The target is a PilZ domain-containing protein from Gammaproteobacteria.

Target sequence: MSAPHTQFEDTCEITGIDNDVTVTGEILQFREHEFITAMIDRSARVSLRWNDRAHVYVGTFGGVEFESPGPKAITGPKRLGGAR

Starting nanobody, numbered sequentially along the chain: QVQLQESGGGLVQAGGSLTLSCAVSGLDFSSYIMGWFRQAPGKEREFVAAITGLGRFTYYTDSVKGRFTISRDNAKNTVFLQMNSLKPEDTAVYYCAALDPLNGEIDPKSDGYDYWGQGTQVTVSS

The predicted pose of the binder on its target:
């Protein structure tokens, strides 16, 4: 049994469509290509769902639309104990 | 004990300006969405403006956009409403309110806020 190799950062960029303001969202829950629940601006809990056509997560808060490309994947070889 | 105390209301002529303040104690201020509501005689209380915890997002009812500005000073636990170009239709009791984003429904424009002040009267004369 092998551990999952794909991990994601625990933050993501979230952009308000109406004002084009981008903030860092602290991810509370995440499932790739399904949904994100995040806290933005310390006080606003937003829920975004994957939009297959737009290839972004989208949702609303206070009647304002938000979108996010999601958290970045943490990929690449981990070289432990390699050549000197 | 949570306390919200509005101040700054008064009588002003149409076209004038007022700044309302709300001092907040008993909560972790920057973790709350703050809102202003108003109630005119014979009408239901209505949403005016709201601001998120660090001030990055603001919301306004359509009738005040461009005239009112909500802001906050987290070092002083105070939220403000700058009201410019006042009209007689703005006459109301104005209420400060605080919304915990961890409680159930989170809609900054609803009246489902958790804590409310006692209100301050704003009267705009012709």
């Amino acid at each position: 049994m092998s551990a999952p190799h794909t991990q994601f950062e625990d933050t993501c960029e979230i952009t308000g469509i109406d004002n084009d303001v981008t903030v860092t969202g602290e991810i509370l829950q995440f499932r790739e290509h399904e949904f994100i629940t995040a806290m933005i601006d310390r006080s606003a809990r937003v829920s975004l769902r994957w939009n297959d056509r737009a290839h972004v997560y989208v949702g609303t808060f206070g009647g304002v639309e938000f979108e996010s490309p999601g958290p970045k994947a943490i990929t690449g070889p981990k070289r432990l104990g390699g050549a000197r | 004990q949570v306390q919200l105390q509005e101040s700054g209301g008064g009588l002003v002529q149409a076209g004038g300006s007022l700044t309302l303040s709300c001092a907040v104690s008993g909560l972790d201020f920057s973790s709350y969405i703050m809102g202003w509501f108003r109630q005119a005689p014979g009408k239901e209380r209505e949403f005016v403006a709201a601001i998120t915890g660090l001030g990055r997002f603001t919301y306004y009812t359509d009738s005040v956009k461009g005239r009112f500005t909500i802001s906050r000073d987290n070092a002083k636990n105070t939220v403000f409403l700058q009201m410019n170009s006042l009209k007689p239709e703005d006459t109301a009791v104005y209420y400060c309110a605080a919304l915990d984003p961890l409680n159930g429904e989170i809609d900054p424009k609803s009246d489902g806020y958790d804590y409310w002040g006692q209100g301050t009267q704003v009267t705009v004369s012709s």

All structures and binding effects here are model predictions, so experiments might tell a different story.

## Trial 1: F57V

Q: The binder's Phe57, in CDR2, rests against target Val23, Ile40, Asp41 and Phe66. What happens to binding if we go with F57V?

A: Predicted binding gets much weaker, and the starting design remains the current lead. The model cannot place the variant reliably. Valine is hydrophobic too, but probably too short to fill the space the ring occupies.

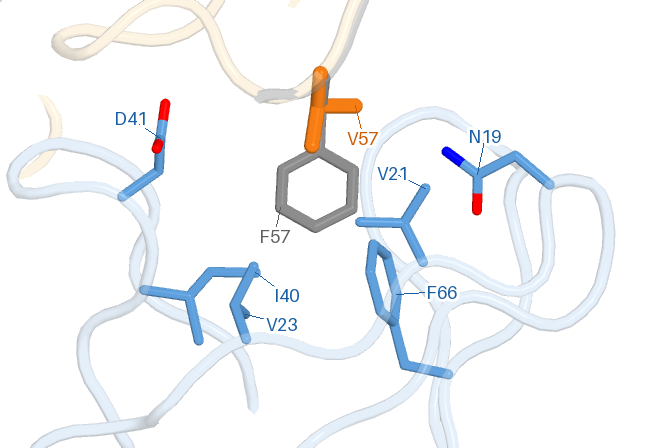
F57V laid onto the earlier design's pose near target Val23, Ile40 and Phe66, with the old side chain gray, the new one orange and target residues blue. Dashes in these pictures mark polar contacts in a single prediction; the discussion ignores those that don't recur across predictions.

## Trial 2: L102S

Q: In the binder's CDR3, Leu102 only grazes target Met39 and Arg45. With L102S, is binding tightened or loosened?

A: Tightened, the model suggests, so L102S joins the current lead. Serine keeps just a faint contact with target Arg45. A small polar residue may suit this spot better than a greasy one with little to bury itself against.

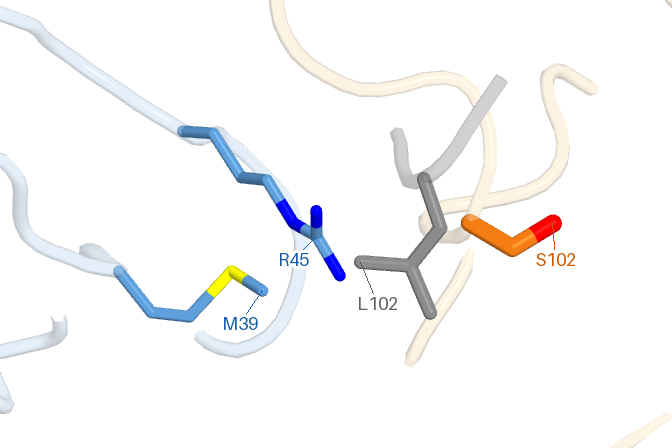
L102S beside target Met39 and Arg45.

## Trial 3: I106S

Q: In the current lead, Ile106 of CDR3 brushes target Phe61. Any binding penalty from I106S?

A: None is predicted, and no bonus either, so isoleucine stays. Serine lies against target Arg45 and hydrogen bonds to its backbone, perhaps trading one modest interaction for another.

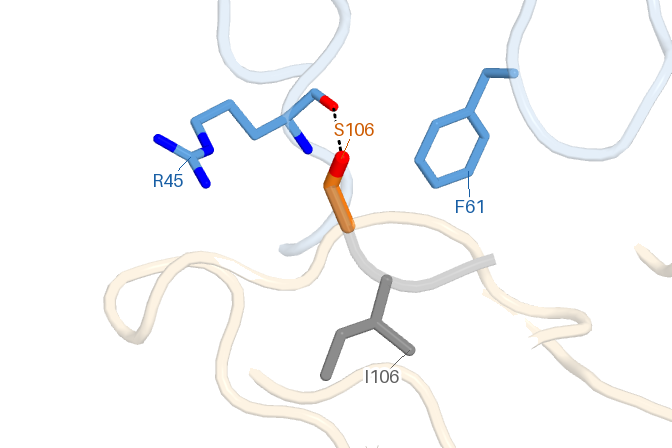
I106S with target Arg45 and Phe61.

## Trial 4: P101A

Q: The binder's Pro101, also in CDR3, makes light contact with target Ser43 and Arg45. What does P101A do to binding?

A: Nothing really; the prediction is roughly unchanged, and the edit is dropped. Alanine settles against target Ser43, while binder Ser31 loses its hydrogen bond to target Arg42. The gain and loss may cancel.

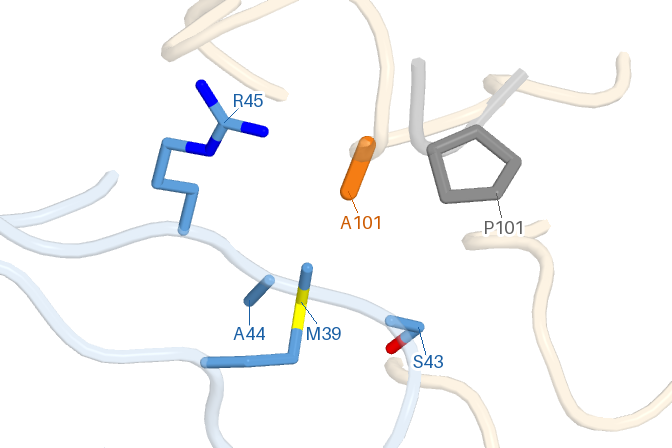
P101A near target Met39, Ser43 and Arg45.

## Trial 5: G53K

Q: The backbone of binder Gly53, in CDR2, hydrogen bonds to target Asp41 and Ser43. Does G53K tighten or loosen binding?

A: It loosens it greatly in the model, and the current lead keeps glycine. No trustworthy binding arrangement emerges. The loop probably runs too close to the target here to leave room for a side chain.

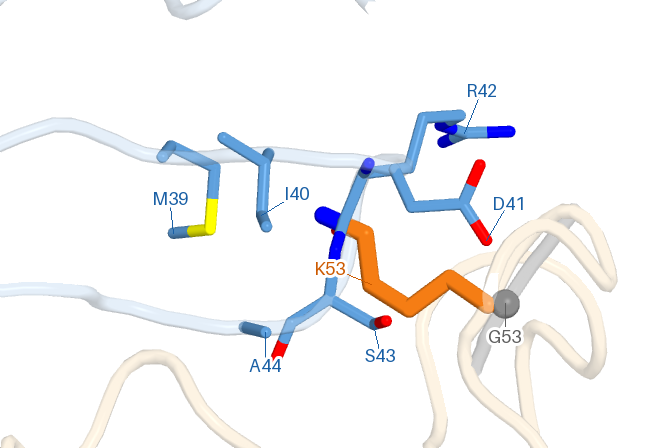
G53K overlaid on the earlier design's pose, with target Asp41, Arg42 and Ser43.

## Trial 6: F57L

Q: The current lead's Phe57 nestles among target Val21, Val23, Ile40, Asp41 and Phe66. Is there a binding penalty for F57L?

A: Yes, a large predicted penalty, so Phe57 stays. The variant's position on the target is uncertain. Leucine is bigger than valine yet also falls short, suggesting that this patch needs the reach or flat face of the ring.

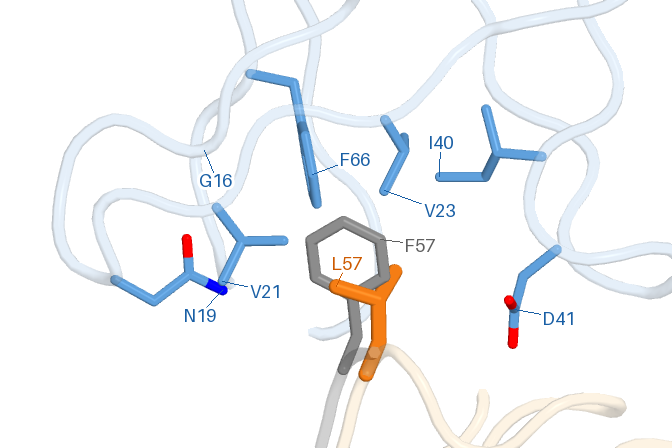
F57L among target Val21, Val23, Ile40 and Phe66.

## Trial 7: D28W

Q: In CDR1, the binder's Asp28 forms a salt bridge with target Arg42. What happens to binding with D28W?

A: It is predicted to weaken sharply, and the edit is discarded. The model finds no dependable complex. Tryptophan cannot supply the negative charge that pairs with arginine, and its bulk may add to the trouble.

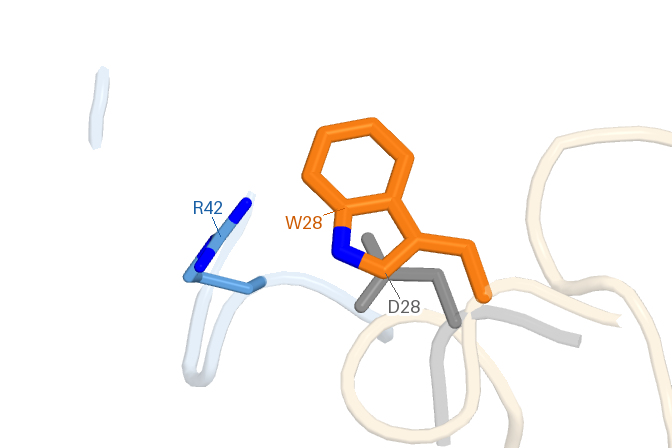
D28W next to target Arg42.

## Trial 8: S31R

Q: The binder's Ser31, in CDR1, hydrogen bonds to that same target Arg42. With S31R, is binding tighter or looser?

A: Tighter, by the look of the prediction, and S31R enters the current lead. The new arginine lies against target Arg42, bringing like charges together, so the local chemistry does not readily explain the gain. Contacts gained elsewhere may contribute: binder Pro101 now meets target Met39, and binder Glu105 meets target Val46.

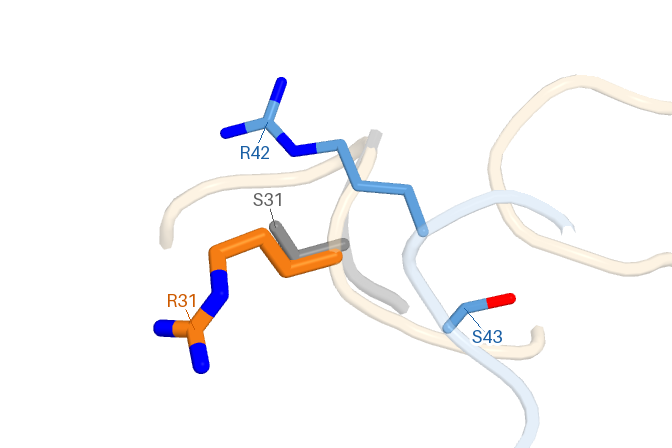
S31R beside target Arg42 and Ser43.

## Trial 9: P108A

Q: Pro108, in the binder's CDR3, sits against target Phe61 and Gly62. Does P108A cost any binding?

A: Yes, the computed cost is heavy, and proline is retained. The variant cannot be positioned with confidence. Proline's ring probably both stiffens the loop and offers the target's phenylalanine a nonpolar surface, jobs that alanine does less well.

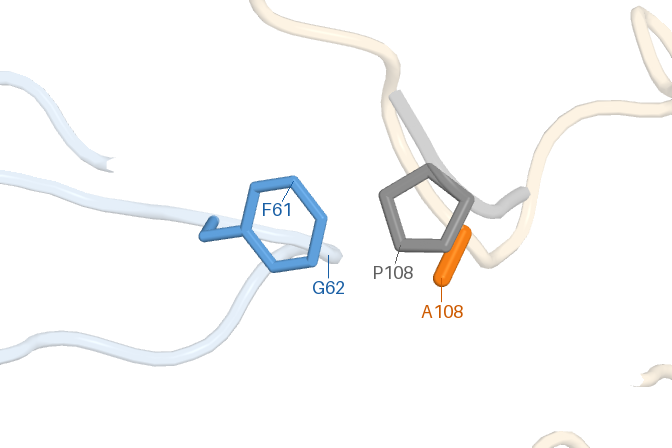
P108A with target Phe61 and Gly62.

## Trial 10: G53D

Q: In the current lead, the backbone of Gly53 hydrogen bonds to target Ser43. How does binding respond to G53D?

A: Modelled binding gets far weaker, so glycine stays again. No convincing complex appears. With both a positive and a negative side chain faring badly, the likely problem is space or backbone shape more than the sign of the charge.

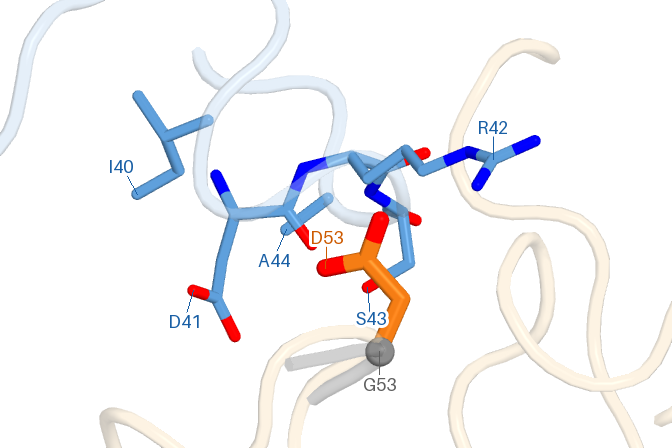
G53D laid onto the earlier design's pose, near target Asp41, Arg42 and Ser43.

## Trial 11: K109H

Q: The binder's Lys109, in CDR3, hydrogen bonds to the backbone of target Gly62. Is binding tightened or loosened by K109H?

A: Loosened, according to the model, and the current lead keeps lysine. Histidine touches target Gly62 without the hydrogen bond, and binder Glu105 loses contact with target Arg45 and Val46. Lysine's longer, flexible chain may help CDR3 sit more snugly.

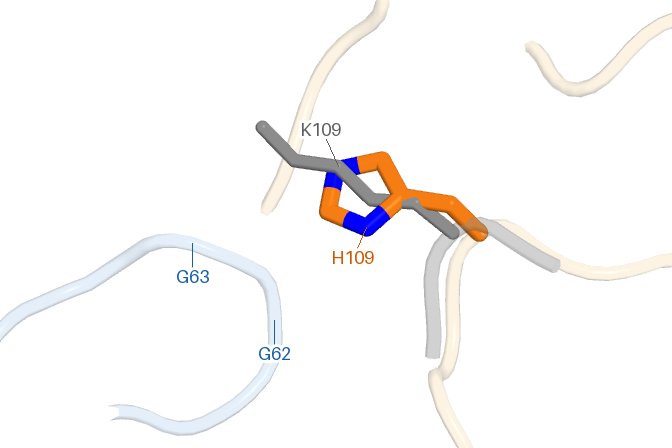
K109H near target Gly62 and Gly63.

## Trial 12: R31Y

Q: The binder's Arg31 leans on target Arg42, with their positive charges close together. Any binding penalty from R31Y?

A: Yes, a penalty is predicted, so Arg31 is kept. Tyrosine still contacts target Arg42, but binder Asp28 loses its salt bridge to that residue, and binder Glu105 parts from target Val46. Those losses plausibly outweigh any relief from charge repulsion.

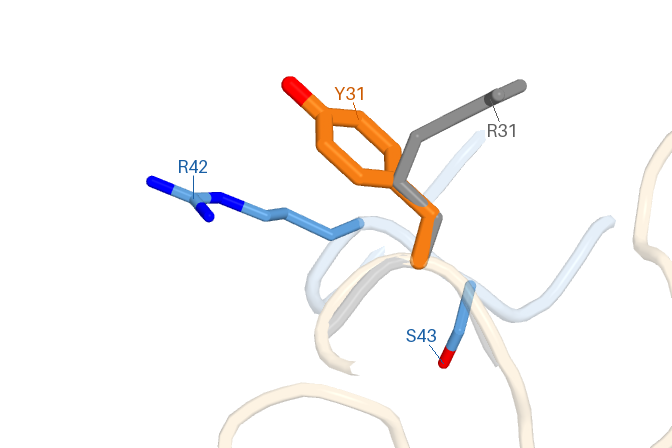
R31Y beside target Arg42 and Ser43.

## Trial 13: R56H

Q: In CDR2, binder Arg56 lies against target Val23 and Asp41, with a backbone hydrogen bond to the latter. What happens to binding if we choose R56H?

A: It improves in the prediction, and R56H joins the current lead. Histidine keeps those interactions and adds contact with target Val21, a backbone hydrogen bond to target Asn19 and a side-chain hydrogen bond to target Asp41. Binder Tyr59 also gains a hydrogen bond to the backbone of target Phe61. The compact, polar ring seems well suited to a spot where valines border an aspartate.

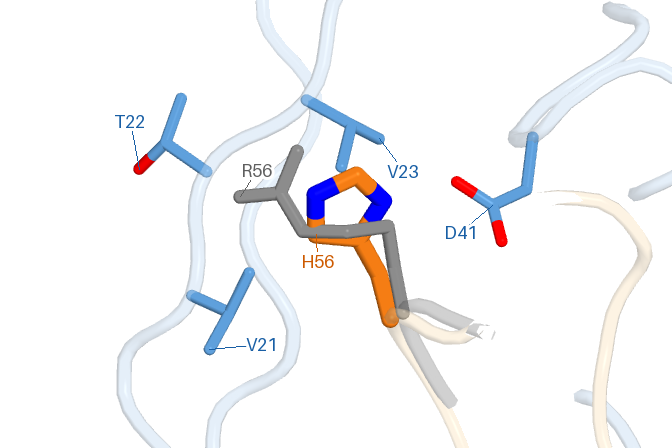
R56H among target Val21, Val23 and Asp41.

## Trial 14: G55F

Q: Next door, binder Gly55 hydrogen bonds through its backbone to target Asp41. Does G55F make binding tighter or looser?

A: Much looser, the model says, and the edit is left behind. There is no reliable placement to inspect. A bulky ring may crowd the target or distort a turn that depends on glycine's flexibility.

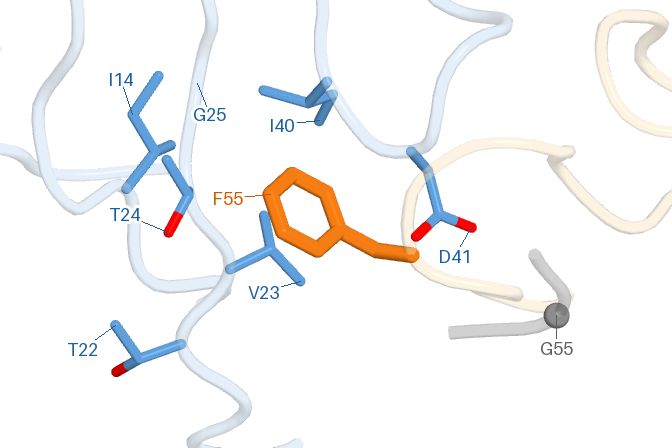
G55F overlaid on the earlier design's pose, with target Val23, Ile40 and Asp41.

## Trial 15: F57S

Q: The binder's Phe57 now contacts target Asn19, Val21, Val23, Ile40 and Phe66. Does F57S carry a binding penalty?

A: Yes, a severe one in the prediction, so the current lead stands. The model cannot settle on a bound arrangement. Small, polar serine presumably leaves this mostly hydrophobic patch unfilled, in keeping with the valine and leucine results.

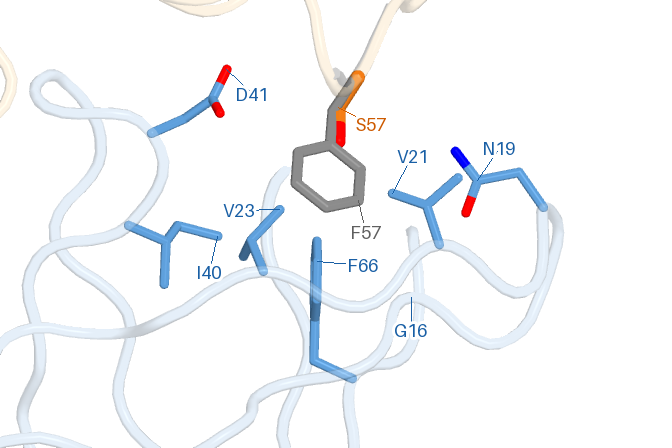
F57S laid onto the earlier design's pose, among target Val21, Val23, Ile40 and Phe66.

## Trial 16: Y59F

Q: Tyr59, in the binder's CDR2, rests on target Phe61, Gly62 and Val64 and hydrogen bonds to the Phe61 backbone. What happens to binding with Y59F?

A: Predicted binding improves, making this the current lead. Phenylalanine gives up the hydrogen bond but keeps the same neighbours, and binder Lys109 now lies against target Gly62. The ring appears to be what matters, and the hydroxyl's bond may not have repaid the cost of taking it out of water.

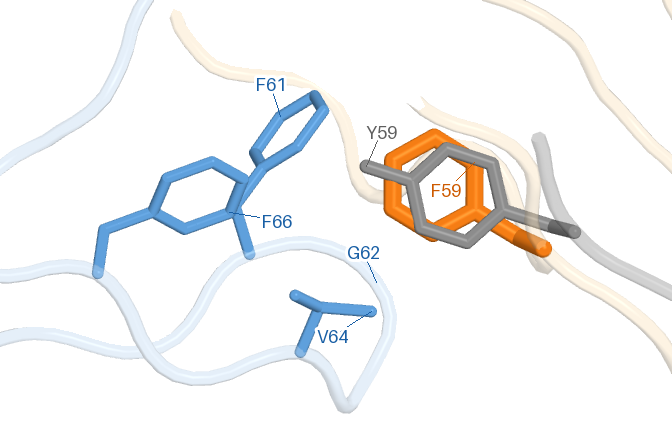
Y59F with target Phe61, Gly62 and Val64.

## What this target wants

The best design overall carries L102S, S31R, R56H and Y59F. It is predicted to bind far better than the starting nanobody, and its interface is modelled with confidence.

Final sequence: QVQLQESGGGLVQAGGSLTLSCAVSGLDFSRYIMGWFRQAPGKEREFVAAITGLGHFTFYTDSVKGRFTISRDNAKNTVFLQMNSLKPEDTAVYYCAALDPSNGEIDPKSDGYDYWGQGTQVTVSS

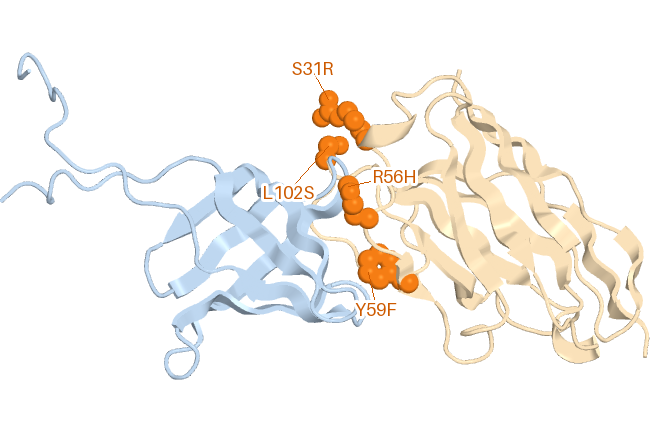
The whole final complex, with the target pale blue, the binder pale orange and the side chains changed from the start as orange spheres.

The predictions favor a CDR2 that fits closely around target Asp41 and Ser43, with glycines at binder positions 53 and 55 making backbone hydrogen bonds, and histidine over arginine at 56. They also favor two nonpolar rings: binder Phe57 on target Val21, Val23, Ile40 and Phe66, and binder Phe59 on target Phe61, Gly62 and Val64.

In CDR1, the model prefers Asp28 paired with target Arg42 and, despite the like charge, Arg31 over serine or tyrosine. In CDR3, it prefers rigid Pro108 and long Lys109 beside target Gly62, and a small polar serine over leucine at 102. Binder positions 101 and 106 look more forgiving, though each sees only one substitution.

The changes to avoid in the binder, going by these predictions, are shrinking Phe57, putting large or charged side chains in place of Gly53 or Gly55, swapping the charge of Asp28 for bulk, and removing the ring of Pro108.